# Fitting a minibinder to a putative pre-16S rRNA nuclease

The starting design is an 89-residue minibinder that lays two helices against a putative pre-16S rRNA nuclease from Gammaproteobacteria.

The target sequence: MTKPIEGVVIGFDFGLKRIGVAIGQTITRTATPEAIVASKDGKPDWEHISRLFEEWKPSAIVVGLPMRLNGEEQALTQPARKFGQRLSGRYQRPVYYIEEQLSSIEAEQRKTKTDQPMDDHAAQIILENWLDAL

The starting binder: SNDEKEERYDAIIEELIELLKKEEKEAQELLRKLKDPEFRKEWKKIIKELYDVLDDLIKGTKSLKVIIKDLIKVLEKVKEFLEKLKASQ

Predicted structure:
């Protein structure tokens, strides 16, 4: 018998150059942007991610799956899925996926953009979508 | 009875959680508009406190009376923070 997911959850907005992170709570079903994790050549800064797991000790992991507007997979879909598998394996927490339809412009920004916003709204939205479905 | 007392604590906790949820959403909307890193930094501390209290509730590591006290403290911090945000617009 499995327990329902309760407590702090961590959400990820995957990109090849940067990864947005949000933290949420299942009781309030709310989320807040937390961090931007650097990625070099598709290799995330795992030390930074581990510090986030140490700080928040999340019960579950949520990963956005970038999709085309028509719902088909696109170049980032499989890398994001693999990233979720790596998270689950490293931190021994269940991973859940939320499909995120992106325009071609948004998808290209995820592959190339290194500019740093002060927060990552996309990771917050991904996590909120998962929290709303509970 | 003890059962009635615990039901009353549970009801108070549920009300506090609903209030905190509404206040958190309002704060997030205002923070998004302001784009001020010092307000964002202050908010992260408040949110960490809130989420930790809720984890204590889930894990049962504190009495419901202590949980209520902690939620009220966080609610007061959130309300004061919202007033700062609104005044800064």
């Amino acid at each position: 018998m499995t327990k329902p997911i309760e407590g702090v959850v961590i959400g990820f907005d995957f990109g090849l150059k940067r990864i947005g992170v949000a933290i949420g709570q299942t009781i309030t079903r709310t989320a807040t942007p937390e961090a931007i994790v650097a990625s070099k050549d598709g290799k995330p800064d795992w030390e930074h991610i581990s510090r986030l797991f140490e700080e928040w000790k999340p019960s579950a992991i949520v990963v956005g799956l970038p999709m085309r507007l028509n719902g088909e997979e696109q170049a980032l879909t499989q890398p994001a899925r693999k990233f979720g598998q790596r998270l689950s394996g490293r931190y021994q927490r269940p991973v859940y996926y939320i499909e995120e339809q992106l325009s071609s412009i948004e998808a290209e920004q995820r592959k190339t953009k290194t500019d740093q916003p002060m927060d990552d709204h996309a990771a917050q939205i991904i996590l909120e979508n998962w929290l709303d479905a509970l | 009875s003890n059962d009635e007392k615990e039901e009353r604590y549970d009801a108070i906790i549920e009300e506090l959680i609903e209030l905190l949820k509404k206040e958190e959403k309002e704060a997030q909307e205002l923070l998004r508009k302001l784009k001020d890193p010092e307000f964002r930094k202050e908010w992260k501390k408040i949110i960490k406190e809130l989420y930790d209290v809720l984890d204590d509730l889930i894990k049962g590591t504190k009495s419901l009376k202590v949980i209520i006290k902690d939620l009220i403290k966080v609610l007061e911090k959130v309300k004061e923070f919202l007033e700062k945000l609104k005044a800064s617009q």

The binder's first helix runs along target residues I27 to T32 and reaches H121. Its second helix covers the target's strand around Q25 and extends to E34, E55 and W56. All structures and outcomes here come from computation, not experiment. Each candidate makes substitutions in the template, the best design so far.

## 1. What does Q28N do on the first helix?

Q28N leaves predicted binding about the same, and the template stays. Asparagine keeps glutamine's hydrogen bonds to target T32 and the backbone of A31, so the shorter amide appears to reach far enough.

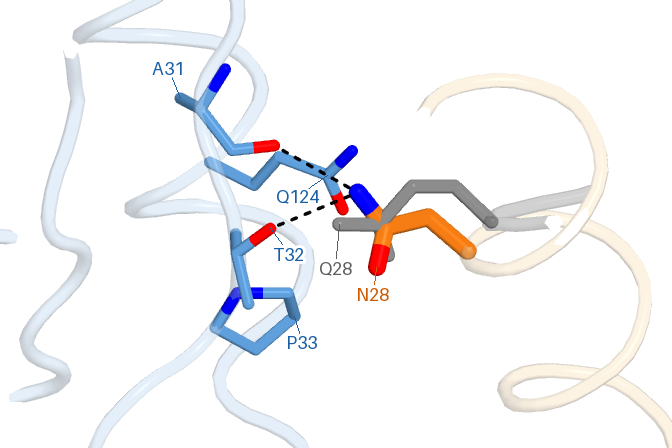
Binder Q28N near target A31 and T32, with the old side chain gray, the new one orange and target residues blue. Each close-up shows one of several predicted models, with close polar atoms joined by dashes; the text follows the consensus of the predictions, so the two can differ.

## 2. How do K21Q and Q28F fare together?

The pair ranks lower and is dropped. Binder position 21 trades a side contact with target T28 for a hydrogen bond to its backbone. Phenylalanine at 28 rests against target Q124 and gives up the bonds to A31 and T32. That loss is a plausible cost, though neither substitution is isolated.

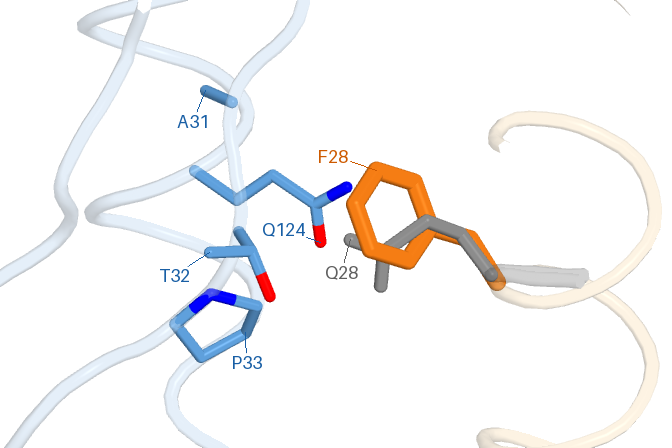
Binder Q28F with target A31, T32, P33 and Q124.

## 3. Does I17L make a difference?

The calculation finds little difference, so I17L is not kept. Leucine lies against target I27 just as isoleucine does, preserving a hydrophobic contact, while bonds elsewhere rearrange.

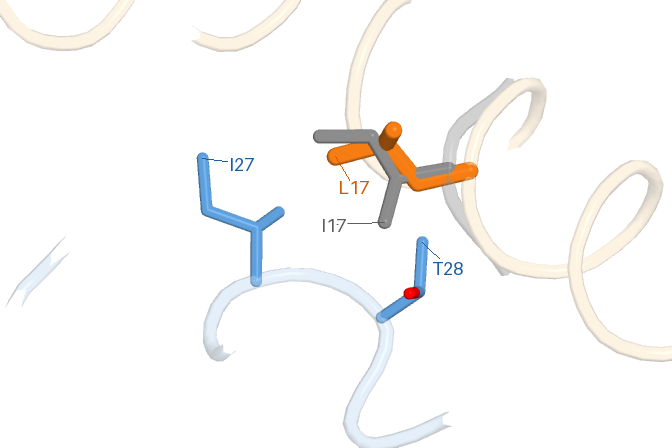
Binder I17L beside target I27 and T28.

## 4. What happens when R32E reverses a charge?

Predicted binding is weaker with R32E, and arginine stays. The binder's long arginine lies against target H121, whereas glutamate only grazes it. Reduced contact, the negative charge or both may be responsible.

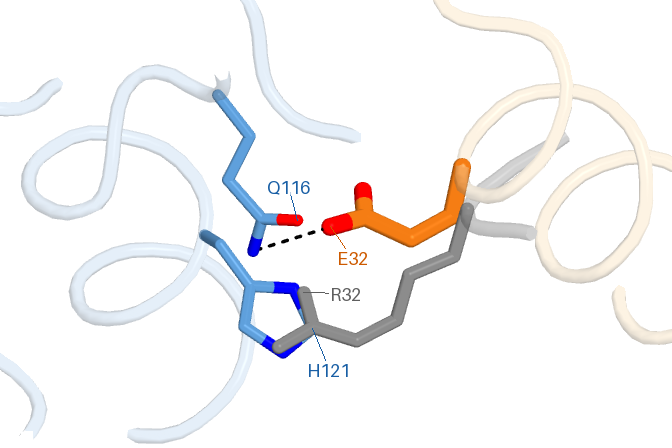
Binder R32E near target Q116 and H121.

## 5. What comes of pairing E24I with R32P?

This candidate is far less likely to bind, by the model, which cannot place it reliably. It is discarded. In the template, binder E24 hydrogen-bonds to target T30 and R32 touches H121. Isoleucine cannot make that bond, and proline tends to disrupt helices, but the pair cannot apportion the blame.

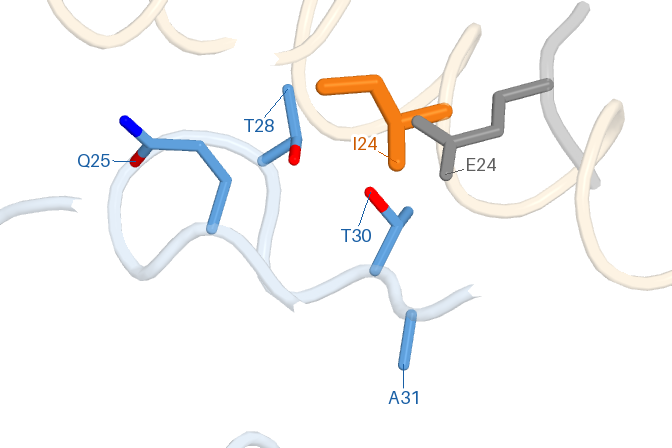
Binder E24I, overlaid on the earlier design's pose, near target Q25, T28, T30 and A31.

## 6. And E24A with I58L?

E24A with I58L is disfavored by the calculation and set aside. Binder A24 has no lasting contact with the target, and Y51 also loses a hydrogen bond to target T30. L58 still meets target E6 and I27. The losses around T30 may matter, but leucine's different shape could too.

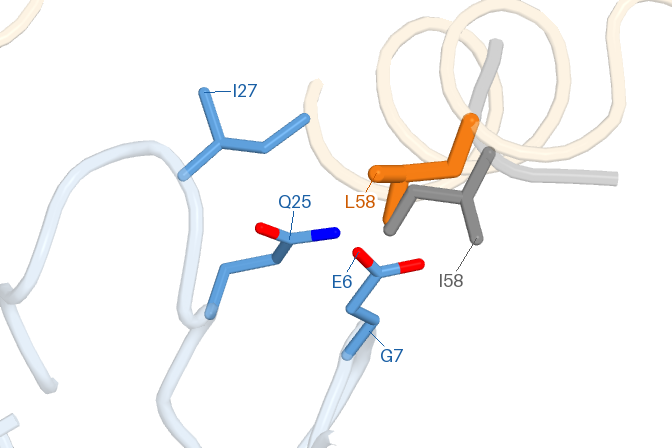
Binder I58L with target E6, G7, Q25 and I27.

## 7. What do W43N and I58K do on the second helix?

Together they rank far lower, with no dependable placement, and neither is kept. In the template, binder W43 only brushes target T32, while I58 sits against E6 and I27. A charge beside the hydrophobic I27 may be costly, and losing tryptophan could unsettle the binder's own fold.

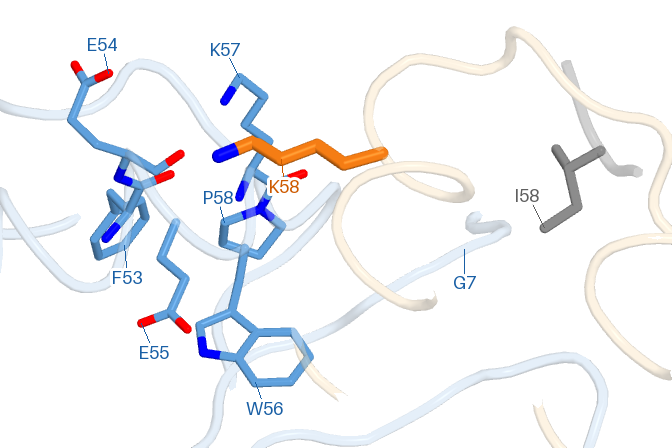
Binder I58K, overlaid on the earlier design's pose, with target G7 and F53 to P58.

## 8. How does Y51N change things?

Predicted affinity is higher with Y51N, which becomes the template. The binder's tyrosine touches target I23, G24, Q25 and W56 and hydrogen-bonds to Q25 and T30. Asparagine does less, touching V8 and bonding to Q25 through its side chain. A smaller residue may let the helices settle more comfortably, though the contacts alone do not explain the gain.

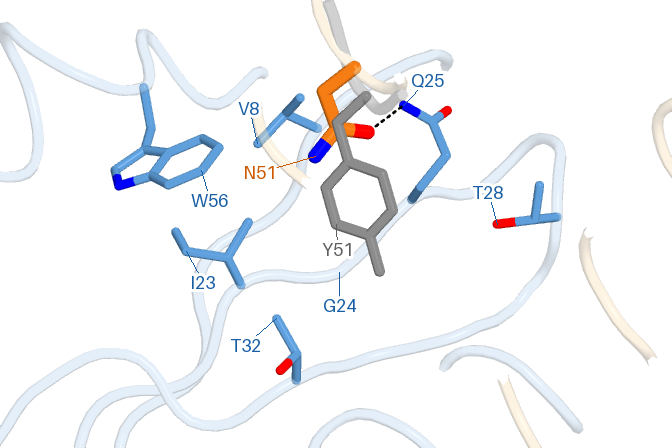
Binder Y51N among target V8, I23, Q25 and W56.

## 9. What follows from K25E and K48E?

The calculation strongly disfavors the pair and finds no trustworthy arrangement, so both lysines stay. In the template, binder K25 hardly reaches target T30, but K48 forms a salt bridge with E55, bonds to its backbone and leans on W56. Glutamate at 48 would face a like charge, a likely but unisolated cause.

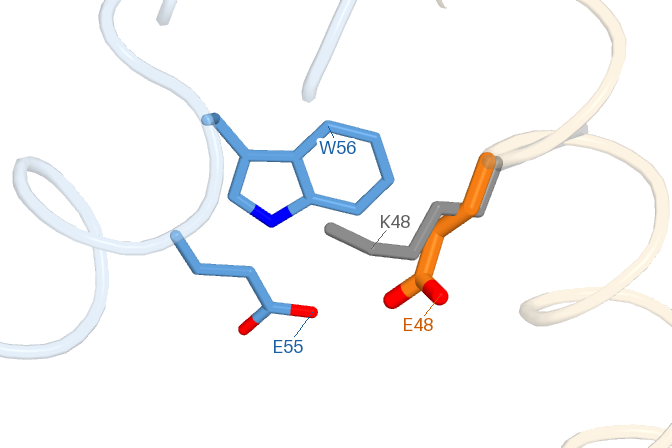
Binder K48E near target E55 and W56.

## 10. How does R32D compare with the template?

Predicted binding is much weaker, and R32D is rejected. Aspartate retains contact with target H121 and even adds a hydrogen bond, but it sits close to the negatively charged D119. Binder P37 also loses contact with target M118. Taken with R32E, this suggests that acids suit the position poorly.

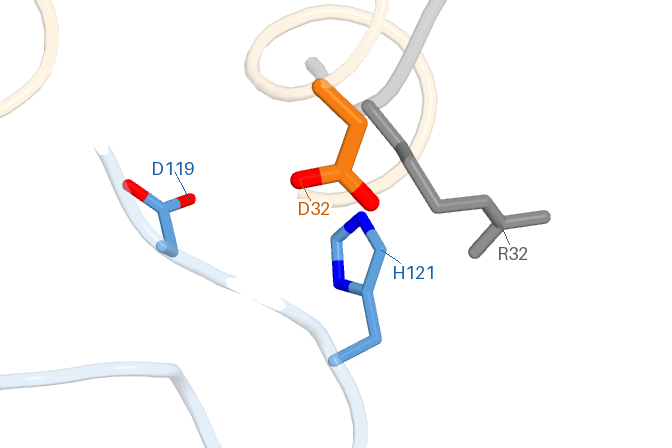
Binder R32D beside target D119 and H121.

## 11. What is the effect of E14Y with I17A?

The pair is more likely to bind, by the model, and becomes the template. Binder position 14 makes no consistent target contact before or after. Alanine at 17 only skims target I27 and T28, which isoleucine sat against.

Nearby, binder E18 gains a salt bridge with target R29, and K21 gains one with D132 despite approaching the like-charged R29. Less bulk at 17 may allow these pairings, but neither substitution can take the credit alone.

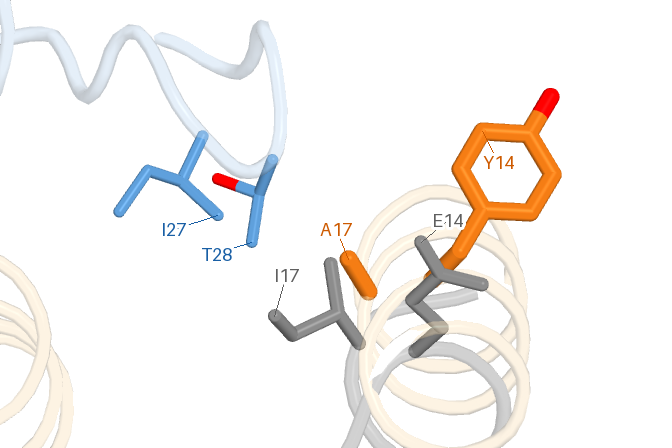
Binder I17A and E14Y with target I27 and T28.

## 12. What about Q28N alongside I47R?

This candidate ranks about level, leaving the template in place. Binder N28 again preserves the bonds to target A31 and T32. R47 keeps isoleucine's contact with target W56, touches T32 and adds a salt bridge to E34. Binder W43 loses a hydrogen bond to T32, which may offset those additions.

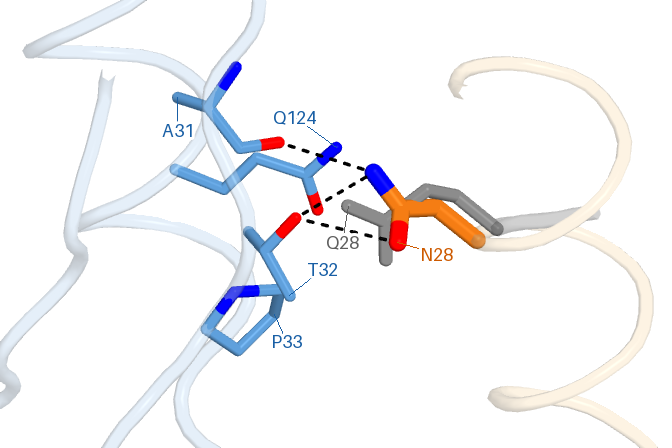
Binder Q28N with target A31, T32, P33 and Q124.

## 13. Does K21R matter?

Predicted affinity is essentially unchanged, so lysine stays. Both side chains lie along target R29 and T30 and form a salt bridge with D132. Arginine adds a hydrogen bond to the R29 backbone, but either positive residue seems to serve.

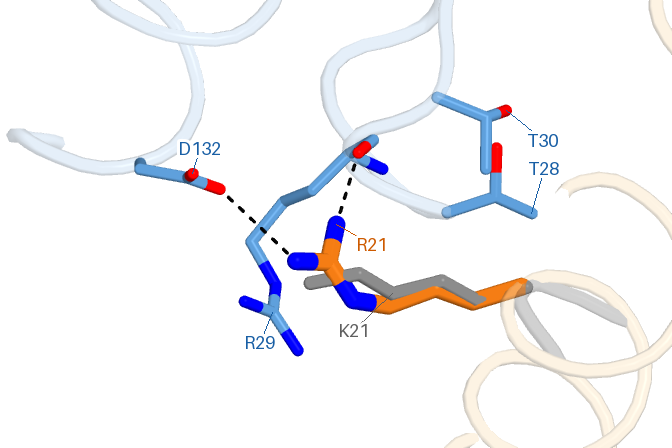
Binder K21R among target T28, R29, T30 and D132.

## 14. Where do R32Q and L54K lead?

They rank far lower and are dropped, with the binder's position left uncertain. In the template, binder R32 meets target H121, and L54 nestles against Q25 and I27. Lysine may be a poor neighbor for I27, though the loss of arginine could also contribute.

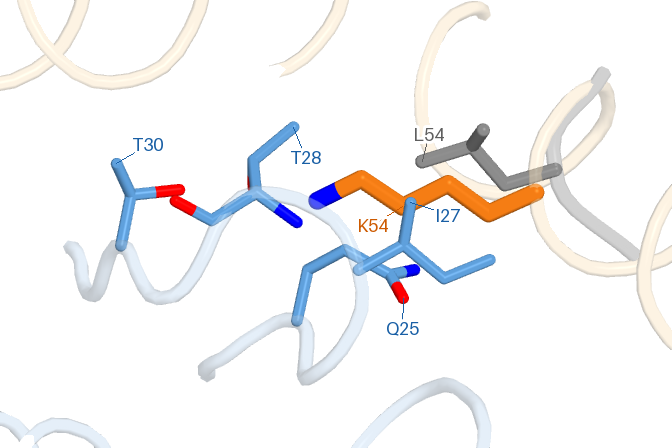
Binder L54K, overlaid on the earlier design's pose, near target Q25, I27, T28 and T30.

## 15. What does L20A do?

L20A is less likely to bind, by the model, and is not adopted. Both side chains only graze target T28. Farther away, binder K44 loses its contacts with target E55 and W56, while gaining a bond to the E34 backbone. The leucine may help hold the binder's helices in position.

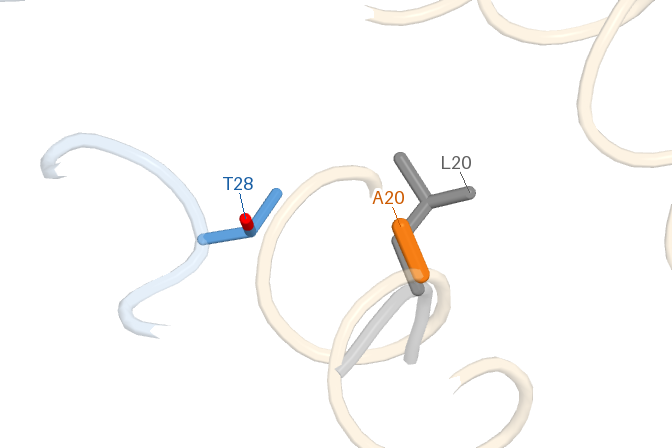
Binder L20A near target T28.

## 16. How does E24I fare on its own?

Predicted binding is about the same, and the template is retained. Isoleucine gives up the hydrogen bond to target T30 but still rests against it, so that bond appears dispensable here. This points toward proline as the problem in candidate 5, although the template then was different.

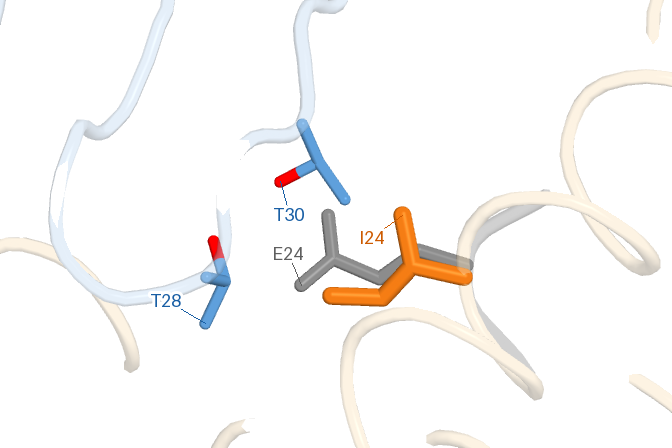
Binder E24I beside target T28 and T30.

## What does this target want from a binder?

The best design is candidate 11, which carries E14Y, I17A and Y51N. It ranks far higher than the start, and its modelled interface is confident.

Its sequence: SNDEKEERYDAIIYELAELLKKEEKEAQELLRKLKDPEFRKEWKKIIKELNDVLDDLIKGTKSLKVIIKDLIKVLEKVKEFLEKLKASQ

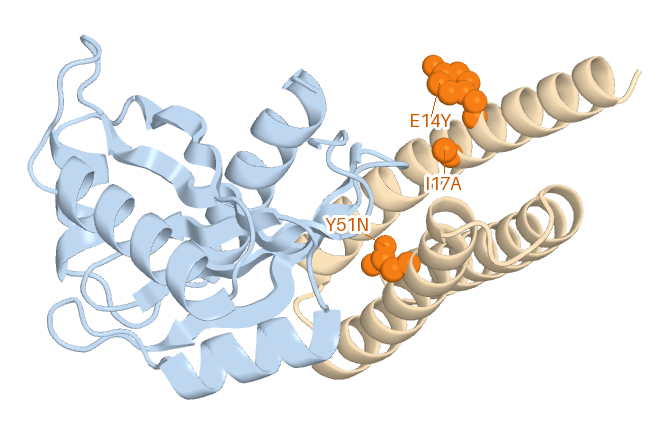
The final complex, with the target pale blue, the binder pale orange and side chains that differ from the start as orange spheres.

On the binder's first helix, the predictions favor a positive residue at 21 near target D132, with E18 paired to R29. Position 24 accepts glutamate or isoleucine against target T30, and 28 accepts either amide for bonding to A31 and T32. Arginine is the best residue tried at 32, beside H121. Leucine beats alanine at 20, and A17 is favored in combination with Y14.

On the second helix, the predictions favor a small amide over tyrosine at 51, facing target Q25. The best design also keeps lysines at 44 and 48 for target E34 and E55, W43 by T32, I47 against W56, and hydrophobic L54 and I58 against I27.

The clearest thing to avoid is an acid at binder position 32. Proline there, phenylalanine at 28, glutamate at 48 and lysine at 54 or 58 are also suspect, though each is disfavored only as part of a pair.